Scientist: The target is the rod shape-determining protein MreB from Comamonadaceae: MLKLLAFVSPTFYLRLSPERLTIRNVRTGAFISEVPEIAILRGAKKPQILGVGAEASLHRATPSVEVINPFSHPRTMVGDFIAGEQVVKAFIRKLTGSGWLATTPRVVFHPLGDPAGGFTQVEIRAFREMVLGAGASDVLMWQGPELTDEQVSSNKLPATGRLLD

The starting binder is this nanobody: EVQLLESGGGEVQPGGSLRLSCAASGFTLSNYGMSWYRQAPGKQREWVSTILVDGRILYAESVKGRFTISRDNAKNTLYLQMSSLRAEDTAVYYCATVLSSNNDPNGPPDGYWGQGTLVTVKP

Folding the sequences together gives this model.
């Protein structure tokens, strides 16, 4: 009976703020929590990523490299959608690996913060598309208290928060 | 299984040379950008050099003109040729894959690091 469980897609809990992205596999408890920065080599050719997360800071003095945080814009959390997608993708890959059999995770995405007037519909759509484009098979977007592993895995979410879409 | 294994470290006199190797297994090294980093005792890890898939090569200012990054696709191995070594080059040297927009589900994890090899330049 071991073979059927090998194909169950993982469930990840992603918590995002400008200061920190935490990705957690709620089944295994494995997690990564790092600043959501990205080091990008600029030039005449297609941009190349040299590091994401804590490793990005290693490239602050690297020639032609810009280290940015795509979630730090003062007016909107997803300030640079393309870079933001790459950050989330890299965090997913750090946690899943990219070995011979990679399954796409189901993601519960929890943008931290309570902007005046709430997240706009444009922001909510950007979050969803960013997380799907980063490699999630499905996205459930949560605003509210931090969720437990059981709440995330069961989709039994508390009434003290809300789904954003 | 994916593996990066550094070798070639050792003791050397100032002005000397060493060649570090980073042997990759479980994936094709030439399909990825590769970097060397180093960490001296009591200091933060620092970037040394990068070779990209398209052949672009970058060096930290502190090693430019003295170190040469290269790779041998037939041996699936990354190299760092170090010359004119100085005491401040003493460190553990690590190779690592470059995080990229590559969507290879069978490649190494993003930011995959080797175990390191020690280079000591005698004072």
């Amino acid at each position: 009976m071991l073979k059927l469980l090998a194909f169950v897609s993982p469930t990840f809990y992603l918590r995002l703020s400008p200061e920190r992205l935490t990705i957690r596999n709620v089944r295994t408890g494995a997690f990564i929590s790092e600043v959501p920065e990205i080091a990008i080599l600029r030039g005449a050719k297609k941009p190349q990523i040299l590091g994401v997360g804590a490793e990005a800071s290693l490239h602050r003095a690297t020639p032609s490299v810009e280290v940015i945080n795509p979630f730090s814009h003062p007016r909107t959390m997803v300030g640079d959608f393309i870079a933001g997608e790459q950050v989330v993708k890299a965090f997913i890959r750090k946690l899943t690996g990219s070995g011979w059999l990679a399954t796409t995770p189901r993601v519960v995405f929890h943008p931290l913060g309570d902007p005046a007037g709430g997240f706009t519909q444009v922001e909510i759509r950007a979050f969803r598309e960013m997380v799907l484009g980063a490699g999630a098979s499905d996205v459930l977007m949560w605003q509210g208290p931090e969720l437990t592993d059981e709440q995330v895995s069961s989709n039994k979410l508390p009434a003290t928060g809300r789904l954003l879409d | 299984e994916v593996q990066l294994l550094e070798s070639g470290g050792g003791e050397v006199q100032p002005g000397g040379s060493l060649r570090l190797s980073c042997a990759a297994s479980g994936f094709t090294l030439s399909n990825y950008g590769m970097s060397w980093y180093r960490q001296a005792p009591g200091k933060q890890r620092e970037w040394v050099s990068t070779i990209l898939v398209d052949g672009r090569i970058l060096y930290a200012e502190s090693v430019k003109g003295r170190f040469t990054i290269s790779r041998d696709n037939a041996k699936n191995t990354l190299y760092l040729q170090m010359s004119s070594l100085r005491a401040e080059d003493t460190a553990v040297y690590y190779c690592a894959t470059v995080l990229s927009s590559n969507n290879d589900p069978n490649g190494p994890p993003d930011g995959y690091w080797g175990q390191g090899t020690l280079v000591t330049v005698k004072p």

Every structure and binding outcome here is a prediction from a modeled interface, with nothing measured.

Numbering each chain sequentially, the first step is p.Leu52Gln + p.Pro105His in the binder. What is its impact on binding strength?

Colleague: Predicted binding strength falls sharply. In the starting design, binder Leu52 in CDR2 rests against target Gln48, and binder Pro105 in CDR3 shares a backbone hydrogen bond with target Gly99. The variant cannot be placed reliably, so its contacts are unknown and neither replacement can be singled out. The starting design remains the current lead.

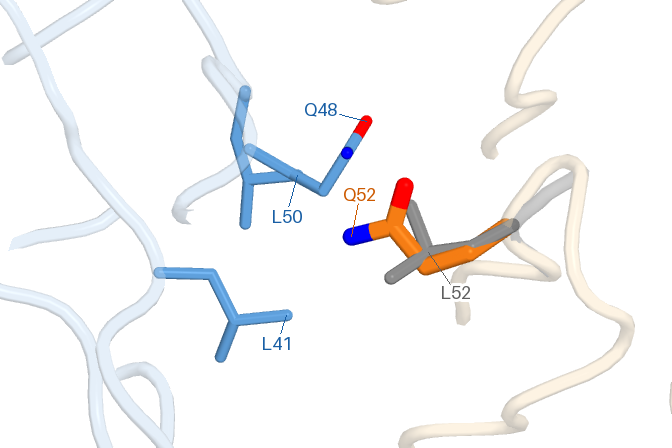
The p.Leu52Gln replacement is laid onto the earlier pose near target Leu41, Gln48 and Leu50, with the old side chain gray, the new one orange and target residues blue. In every panel, a dashed line is a polar contact in that particular model; the text goes by what most predictions agree on, which may be fewer bonds.

Scientist: Is p.Val98Tyr + p.Ser101Leu an upgrade over the current lead?

Colleague: No, it's a large predicted downgrade. In CDR3, binder Val98 sits against target Leu50, while binder Ser101 has no steady partner. No dependable pose emerges for the variant. Tyrosine may be too bulky for valine's place, though the paired change leaves that uncertain.

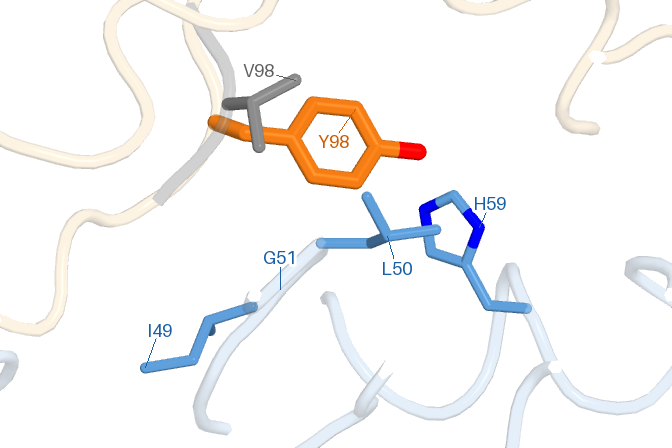
The p.Val98Tyr replacement is overlaid on the earlier pose beside target Ile49, Leu50, Gly51 and His59.

Scientist: True or false: p.Leu99Val makes the nanobody a weaker binder.

Colleague: True, it is predicted to become much weaker. Binder Leu99 in CDR3 lies against target Gly51 and Val52, and with valine there is no convincing bound arrangement. Valine is also hydrophobic, but it is shorter and branches closer to the backbone, so reach or shape probably matters here.

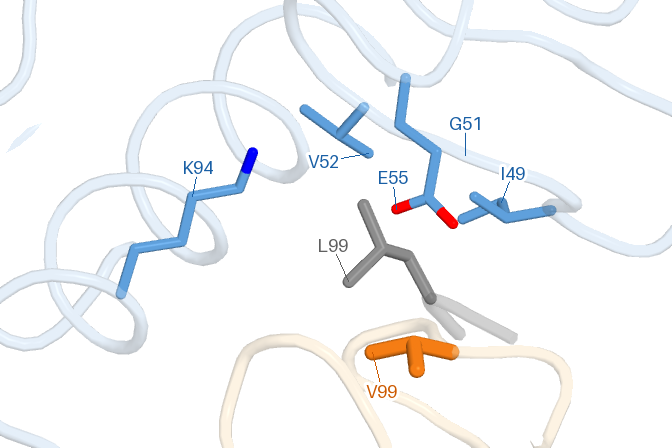
The p.Leu99Val replacement is shown with target Ile49, Gly51, Val52, Glu55 and Lys94.

Scientist: Predict the consequence of p.Pro105Ser for target engagement.

Colleague: Probably no change in modeled engagement. The backbone hydrogen bond to target Gly99 gives way to faint contact with target Ser98 and Gly99. That suggests neither the bond nor proline's rigid ring is essential at this loop. The current lead keeps proline.

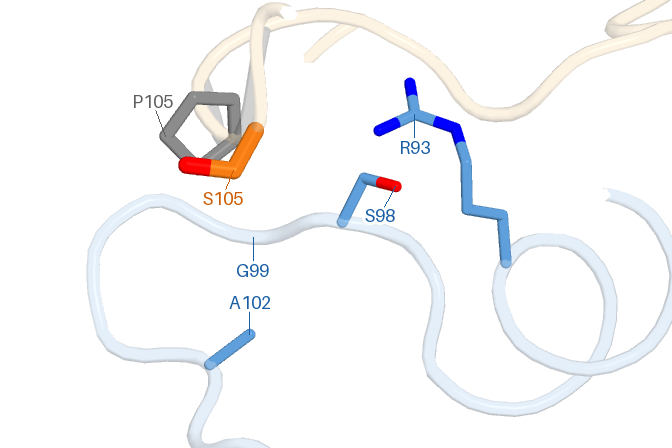
The p.Pro105Ser replacement appears near target Arg93, Ser98 and Gly99.

Scientist: Does binding get worse or better with p.Ser101Trp + p.Gly107His?

Colleague: Much worse, by prediction. Binder Ser101 has no lasting contact, and binder Gly107 only grazes target Ser98 and Gly99. The variant has no trustworthy pose. Large rings might crowd CDR3, or losing glycine might restrict its bend, but the old contacts don't explain the drop.

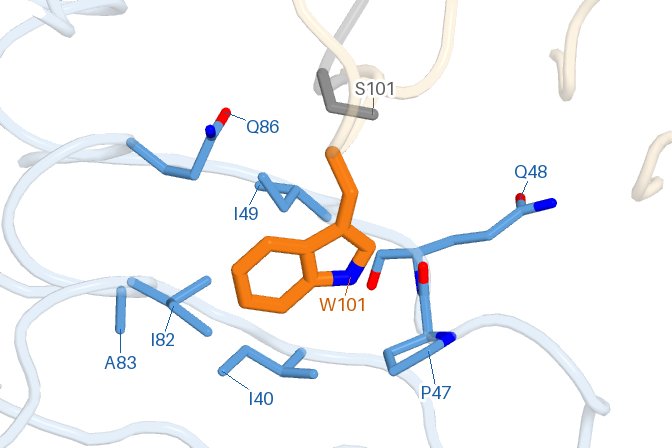
The p.Ser101Trp replacement is shown among target Pro47, Gln48, Ile49 and Gln86.

Scientist: Identify the impact of p.Leu99Phe + p.Pro109Gly on binding strength.

Colleague: Predicted binding strength increases, and this becomes the current lead. Where leucine meets target Gly51 and Val52, binder Phe99 meets target Ile49 on a strand and Ala90 on a helix. Binder Pro109 leans on target Gly97, whereas glycine only brushes target Gly97 and Ser98. The aromatic ring plausibly suits the nonpolar patch, and glycine may let CDR3 adjust, but the gain belongs to the pair.

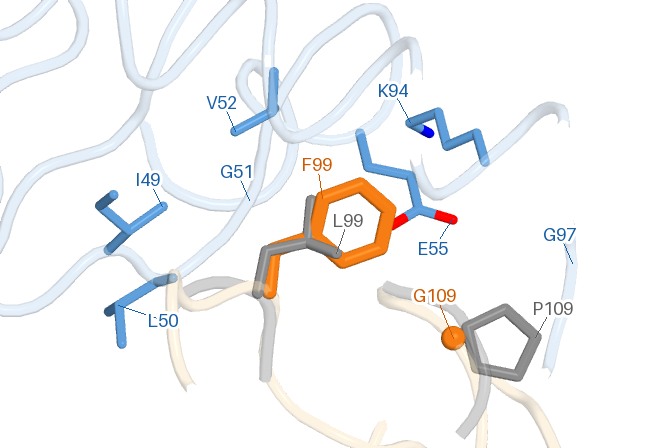
The p.Leu99Phe + p.Pro109Gly replacements appear with target Ile49, Gly51, Val52 and Gly97.

Scientist: Is p.Phe99Glu + p.Gly111Asn an upgrade over that lead?

Colleague: No, the prediction is a steep downgrade, with no reliable placement. Binder Phe99 covers target Ile49 and Ala90, where burying a carboxylate would probably be costly. Binder Gly111 just skims target Glu55, and adding a side chain there could also contribute.

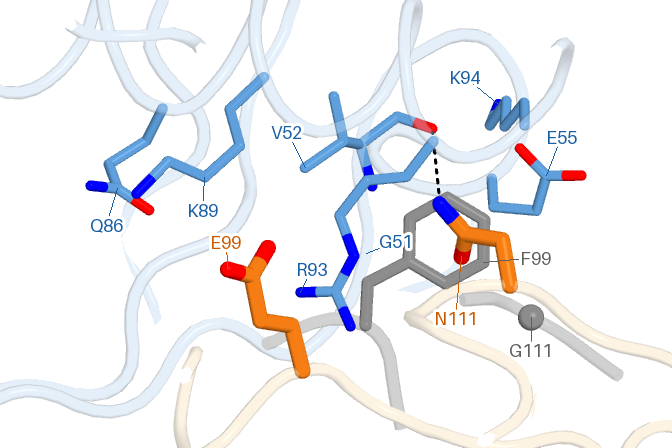
The p.Phe99Glu + p.Gly111Asn replacements are shown near target Val52, Glu55, Lys89 and Arg93.

Scientist: True or false: p.Phe99Leu + p.Asn102Ile weakens binding.

Colleague: True, computed binding is far weaker. In the current lead, binder Phe99 contacts target Ile49 and Ala90, and the backbone of binder Asn102 hydrogen-bonds to target Arg93. The variant's pose is unresolved. Since the starting design tolerates Leu99, losing the ring may not be the whole story; isoleucine could also distort the loop.

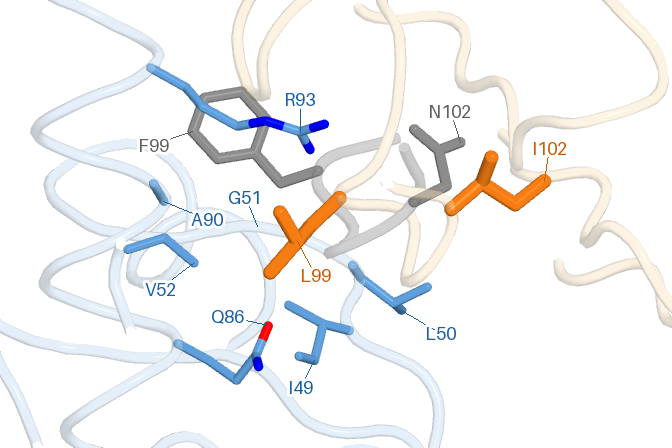
The p.Phe99Leu + p.Asn102Ile replacements appear beside target Ile49, Gln86, Ala90 and Arg93.

Scientist: What does p.Ser101Thr do to target engagement?

Colleague: Little or no change is expected. Binder Ser101 lightly touches target Arg93, and threonine also comes near target Ile49, Gln86 and Lys89. All these contacts are glancing, so the added methyl group seems to bury little surface. Serine stays.

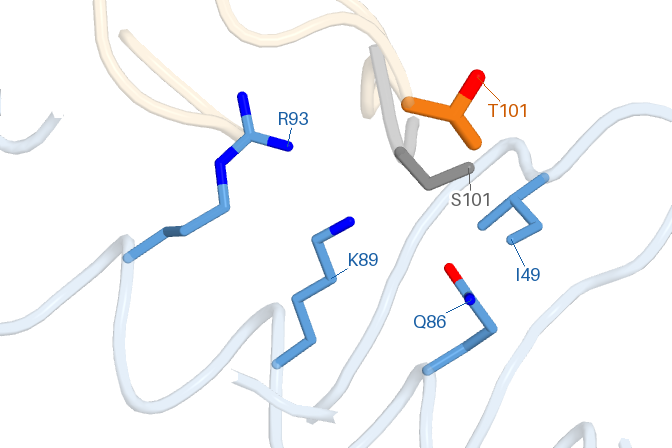
The p.Ser101Thr replacement is shown with target Ile49, Gln86, Lys89 and Arg93.

Scientist: Can you tell me whether binding gets worse or better with p.Asn103Asp?

Colleague: Most likely neither, going by the prediction. Binder Asn103 in CDR3 hardly reaches target Arg93, while aspartate forms salt bridges with target Lys89 and Arg93. The charge suits this basic helix, but the cost of shedding water may cancel the attraction. It is not carried forward.

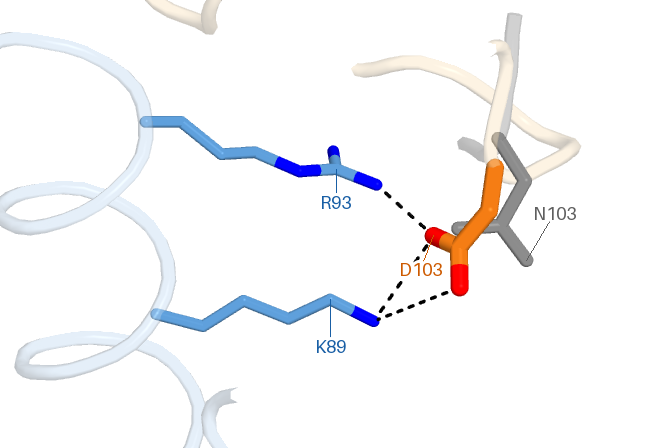
The p.Asn103Asp replacement appears beside target Lys89 and Arg93.

Scientist: How does p.Leu58Phe + p.Ser100Val affect binding strength?

Colleague: Modeled binding strength drops greatly. Binder Leu58 in CDR2 nestles against target Leu41, and the backbone of binder Ser100 hydrogen-bonds to target Arg93. The variant finds no credible pose. Phenylalanine might crowd the target strand, or valine might alter the CDR3 backbone; this step cannot separate them.

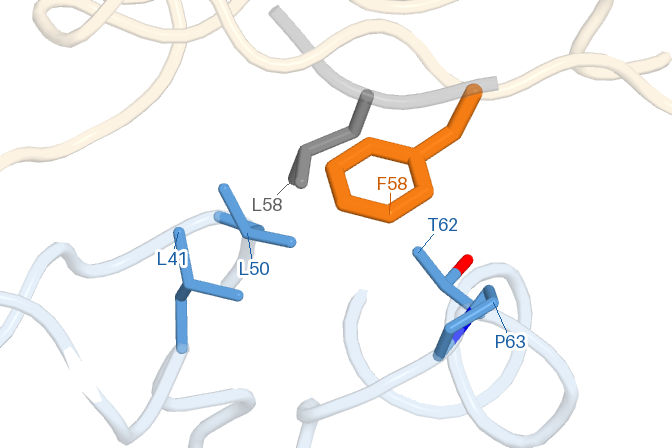
The p.Leu58Phe replacement is shown near target Leu41, Leu50, Thr62 and Pro63.

Scientist: Is p.Gly109Asn + p.Asp110Arg an upgrade over the current lead?

Colleague: No, it's a predicted downgrade. Binder Asp110 in CDR3 forms a salt bridge with target Arg93, whereas arginine lies along target Lys94. Binder position 109 trades slight contact with target Gly97 and Ser98 for slight contact with Arg93. Elsewhere, the binder's framework Trp113 loses its hydrogen bond and packing with target Glu55. A positive charge beside the basic helix may unsettle the fit, although asparagine could share the blame.

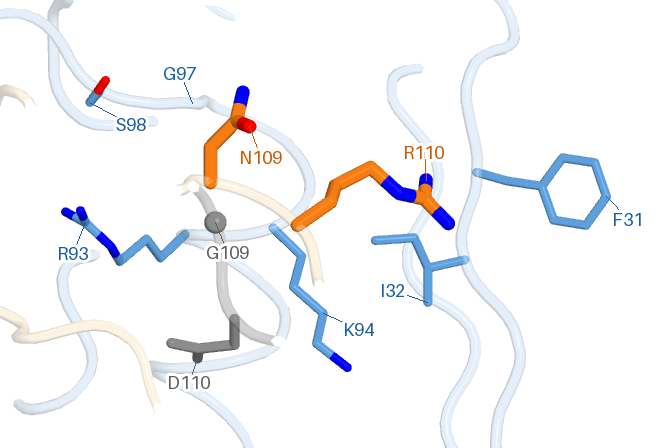
The p.Gly109Asn + p.Asp110Arg replacements appear near target Arg93, Lys94, Gly97 and Ser98, with the old binder laid onto the new pose.

Scientist: True or false: p.Val98Ala makes this a weaker binder.

Colleague: True, it is expected to be far weaker, and its placement becomes uncertain. Alanine lacks the branches that binder Val98 sets against target Leu50. This replacement comes alone, so it is good evidence that the position needs some hydrophobic bulk.

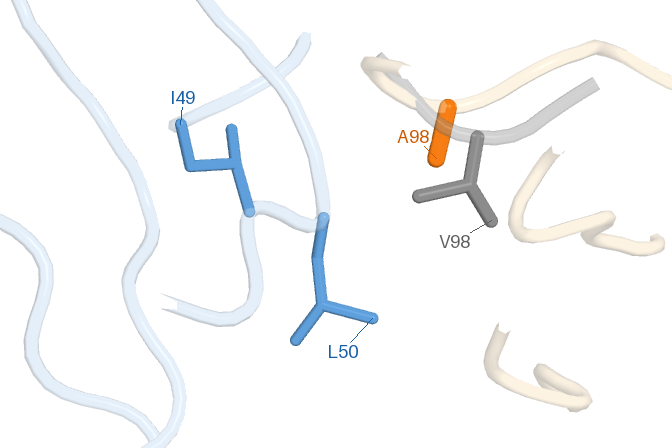
The p.Val98Ala replacement is shown beside target Ile49 and Leu50.

Scientist: Predict the consequence of p.Asp110Pro for target engagement.

Colleague: Stronger engagement is predicted, and proline joins the current lead. The salt bridge to target Arg93 disappears, and binder Pro110 instead fits against target Ala90 and Arg93. Arginine has a nonpolar stem as well as a charged tip, so a compact ring can pack there without the cost of burying charge. Proline may also steady the loop.

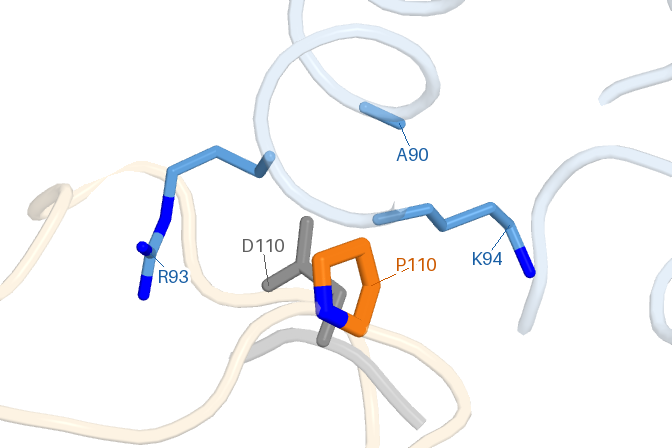
The p.Asp110Pro replacement appears with target Ala90, Arg93 and Lys94.

Scientist: Does binding get worse or better with p.Ser101Pro + p.Tyr112Asp?

Colleague: Better, as modeled, and both enter the current lead. Neither old residue holds a steady contact in the preceding design. Now binder Pro101 tucks against target Pro47 and Gln86, and binder Asp112 in CDR3 makes a salt bridge with target Arg93.

Other contacts adjust too. Binder Tyr37 gains a hydrogen bond to the backbone of target Leu50, and binder Val98 reaches target Gln48. Binder Phe99 exchanges its packing against target Ile49 and Ala90 for a backbone-to-backbone hydrogen bond with Ile49. Loop shape and charge pairing may both help, but neither replacement is isolated.

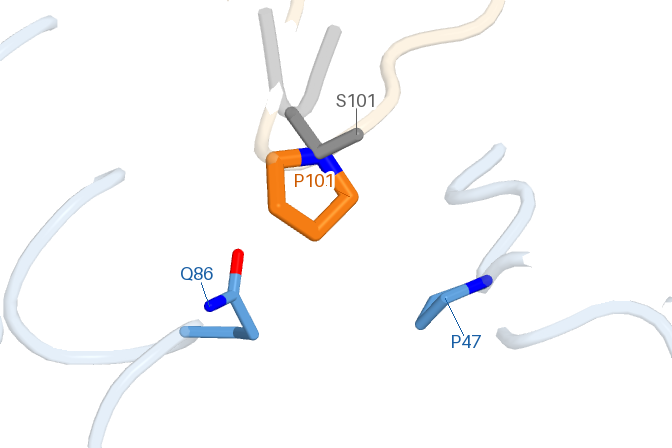
The p.Ser101Pro replacement is shown with target Pro47 and Gln86.

Scientist: Identify the impact of p.Asn102Asp on binding strength.

Colleague: Predicted binding strength is essentially unaffected. Binder Asn102 only brushes target Lys46, while aspartate presses against it and forms a salt bridge. That lysine sits in a loop and may be too mobile or hydrated for the pairing to add much. Asparagine stays.

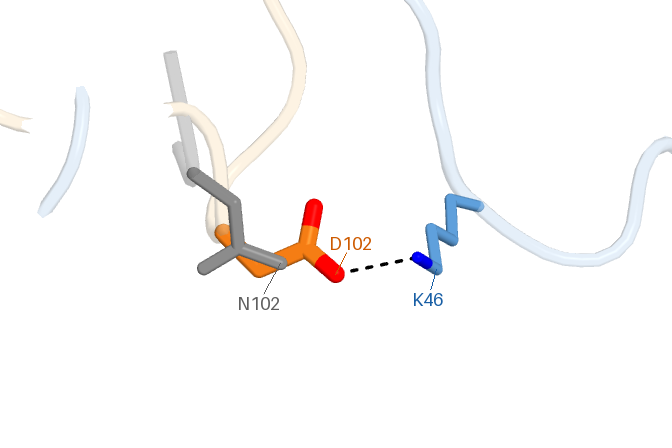
The p.Asn102Asp replacement appears beside target Lys46.

Scientist: Is p.Pro110Glu an upgrade over the current lead?

Colleague: No, it's a major computed downgrade. Binder Pro110 fits against target Ala90, Arg93 and Lys94, but glutamate only skims target Glu55, Ala90 and Lys94, and the pose shifts. Binder Tyr37 loses its hydrogen bond to target Leu50 and its packing with target His59, and binder Val98 leaves target Gln48. Binder Arg56 picks up target Leu41, Lys45 and the Lys46 backbone, without making up the loss. With aspartate also trailing proline, this site seems to prefer compact packing to negative charge.

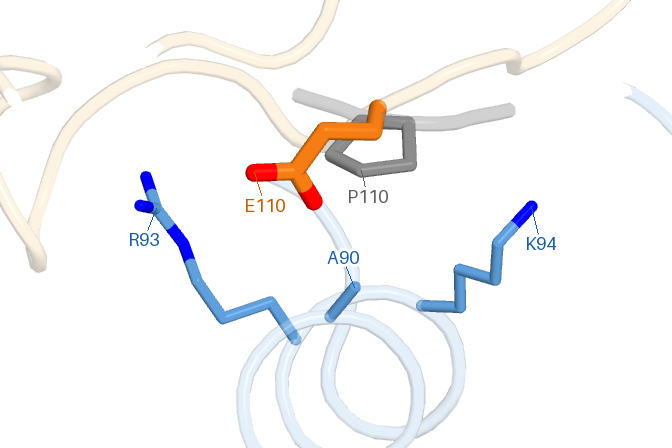
The p.Pro110Glu replacement is shown near target Ala90, Arg93 and Lys94.

Scientist: True or false: p.Pro101Val + p.Asn103Gly weakens binding.

Colleague: False; predicted binding barely shifts. Binder Val101 settles against target Lys89 and Ala90, in place of proline's partners Pro47 and Gln86. Binder position 103 has no steady contact either way. Binder Leu58 adds packing with target Pro63, and binder Phe99 with target Ile49 and Val52. One set of nonpolar contacts apparently substitutes for another, and the current lead stands.

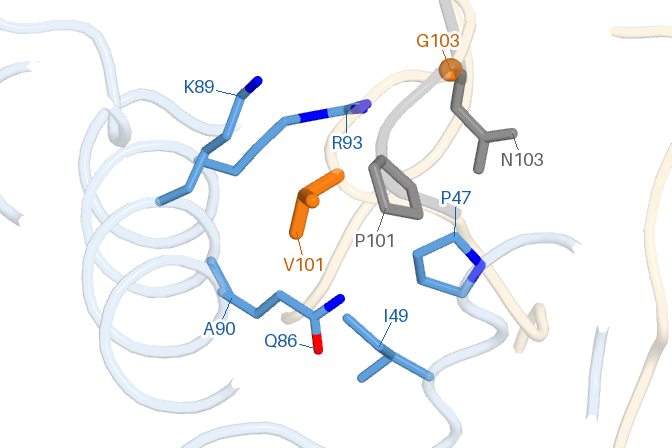
The p.Pro101Val + p.Asn103Gly replacements appear among target Pro47, Gln86, Lys89 and Ala90.

Scientist: Which design is best overall?

Colleague: The one carrying p.Leu99Phe + p.Ser101Pro + p.Pro109Gly + p.Asp110Pro + p.Tyr112Asp. Its predicted binding is far better than the starting design's, with moderate confidence in the interface. Its sequence is: EVQLLESGGGEVQPGGSLRLSCAASGFTLSNYGMSWYRQAPGKQREWVSTILVDGRILYAESVKGRFTISRDNAKNTLYLQMSSLRAEDTAVYYCATVFSPNNDPNGPGPGDWGQGTLVTVKP

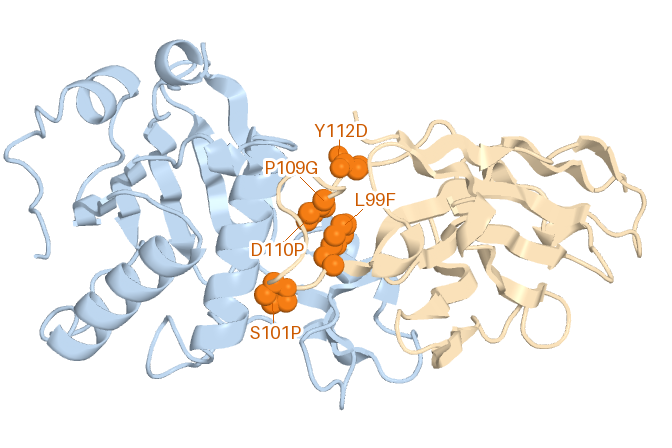
The whole final complex shows the target in pale blue and the binder in pale orange, with side chains that differ from the start as orange spheres.

Scientist: What does this target want from a binder?

Colleague: The predictions favor a CDR3 that fits against both the target's Gln48 to Leu50 stretch and its helix from Gln86 to Lys94. In the binder, that means valine's moderate hydrophobic bulk at 98, a large nonpolar residue at 99, and proline at 110. Phe99 is favored together with Gly109. A compact nonpolar residue at 101 is favored together with Asp112, which pairs with target Arg93.

The binder's framework supplies aromatic contacts: Tyr37 with target Leu50, Leu58 and His59, Trp47 with target His59, Thr62 and Pro63, and Trp113 with target Glu55. These are never replaced, so their importance is inferred from contacts alone.

The predictions argue against shrinking binder positions 98 or 99 and against charge at 110. Bulky residues at 98 or 101 and an acid at 99 also look unfavorable, though only in paired replacements. Extra salt bridges from binder positions 102 or 103 bring no clear predicted gain.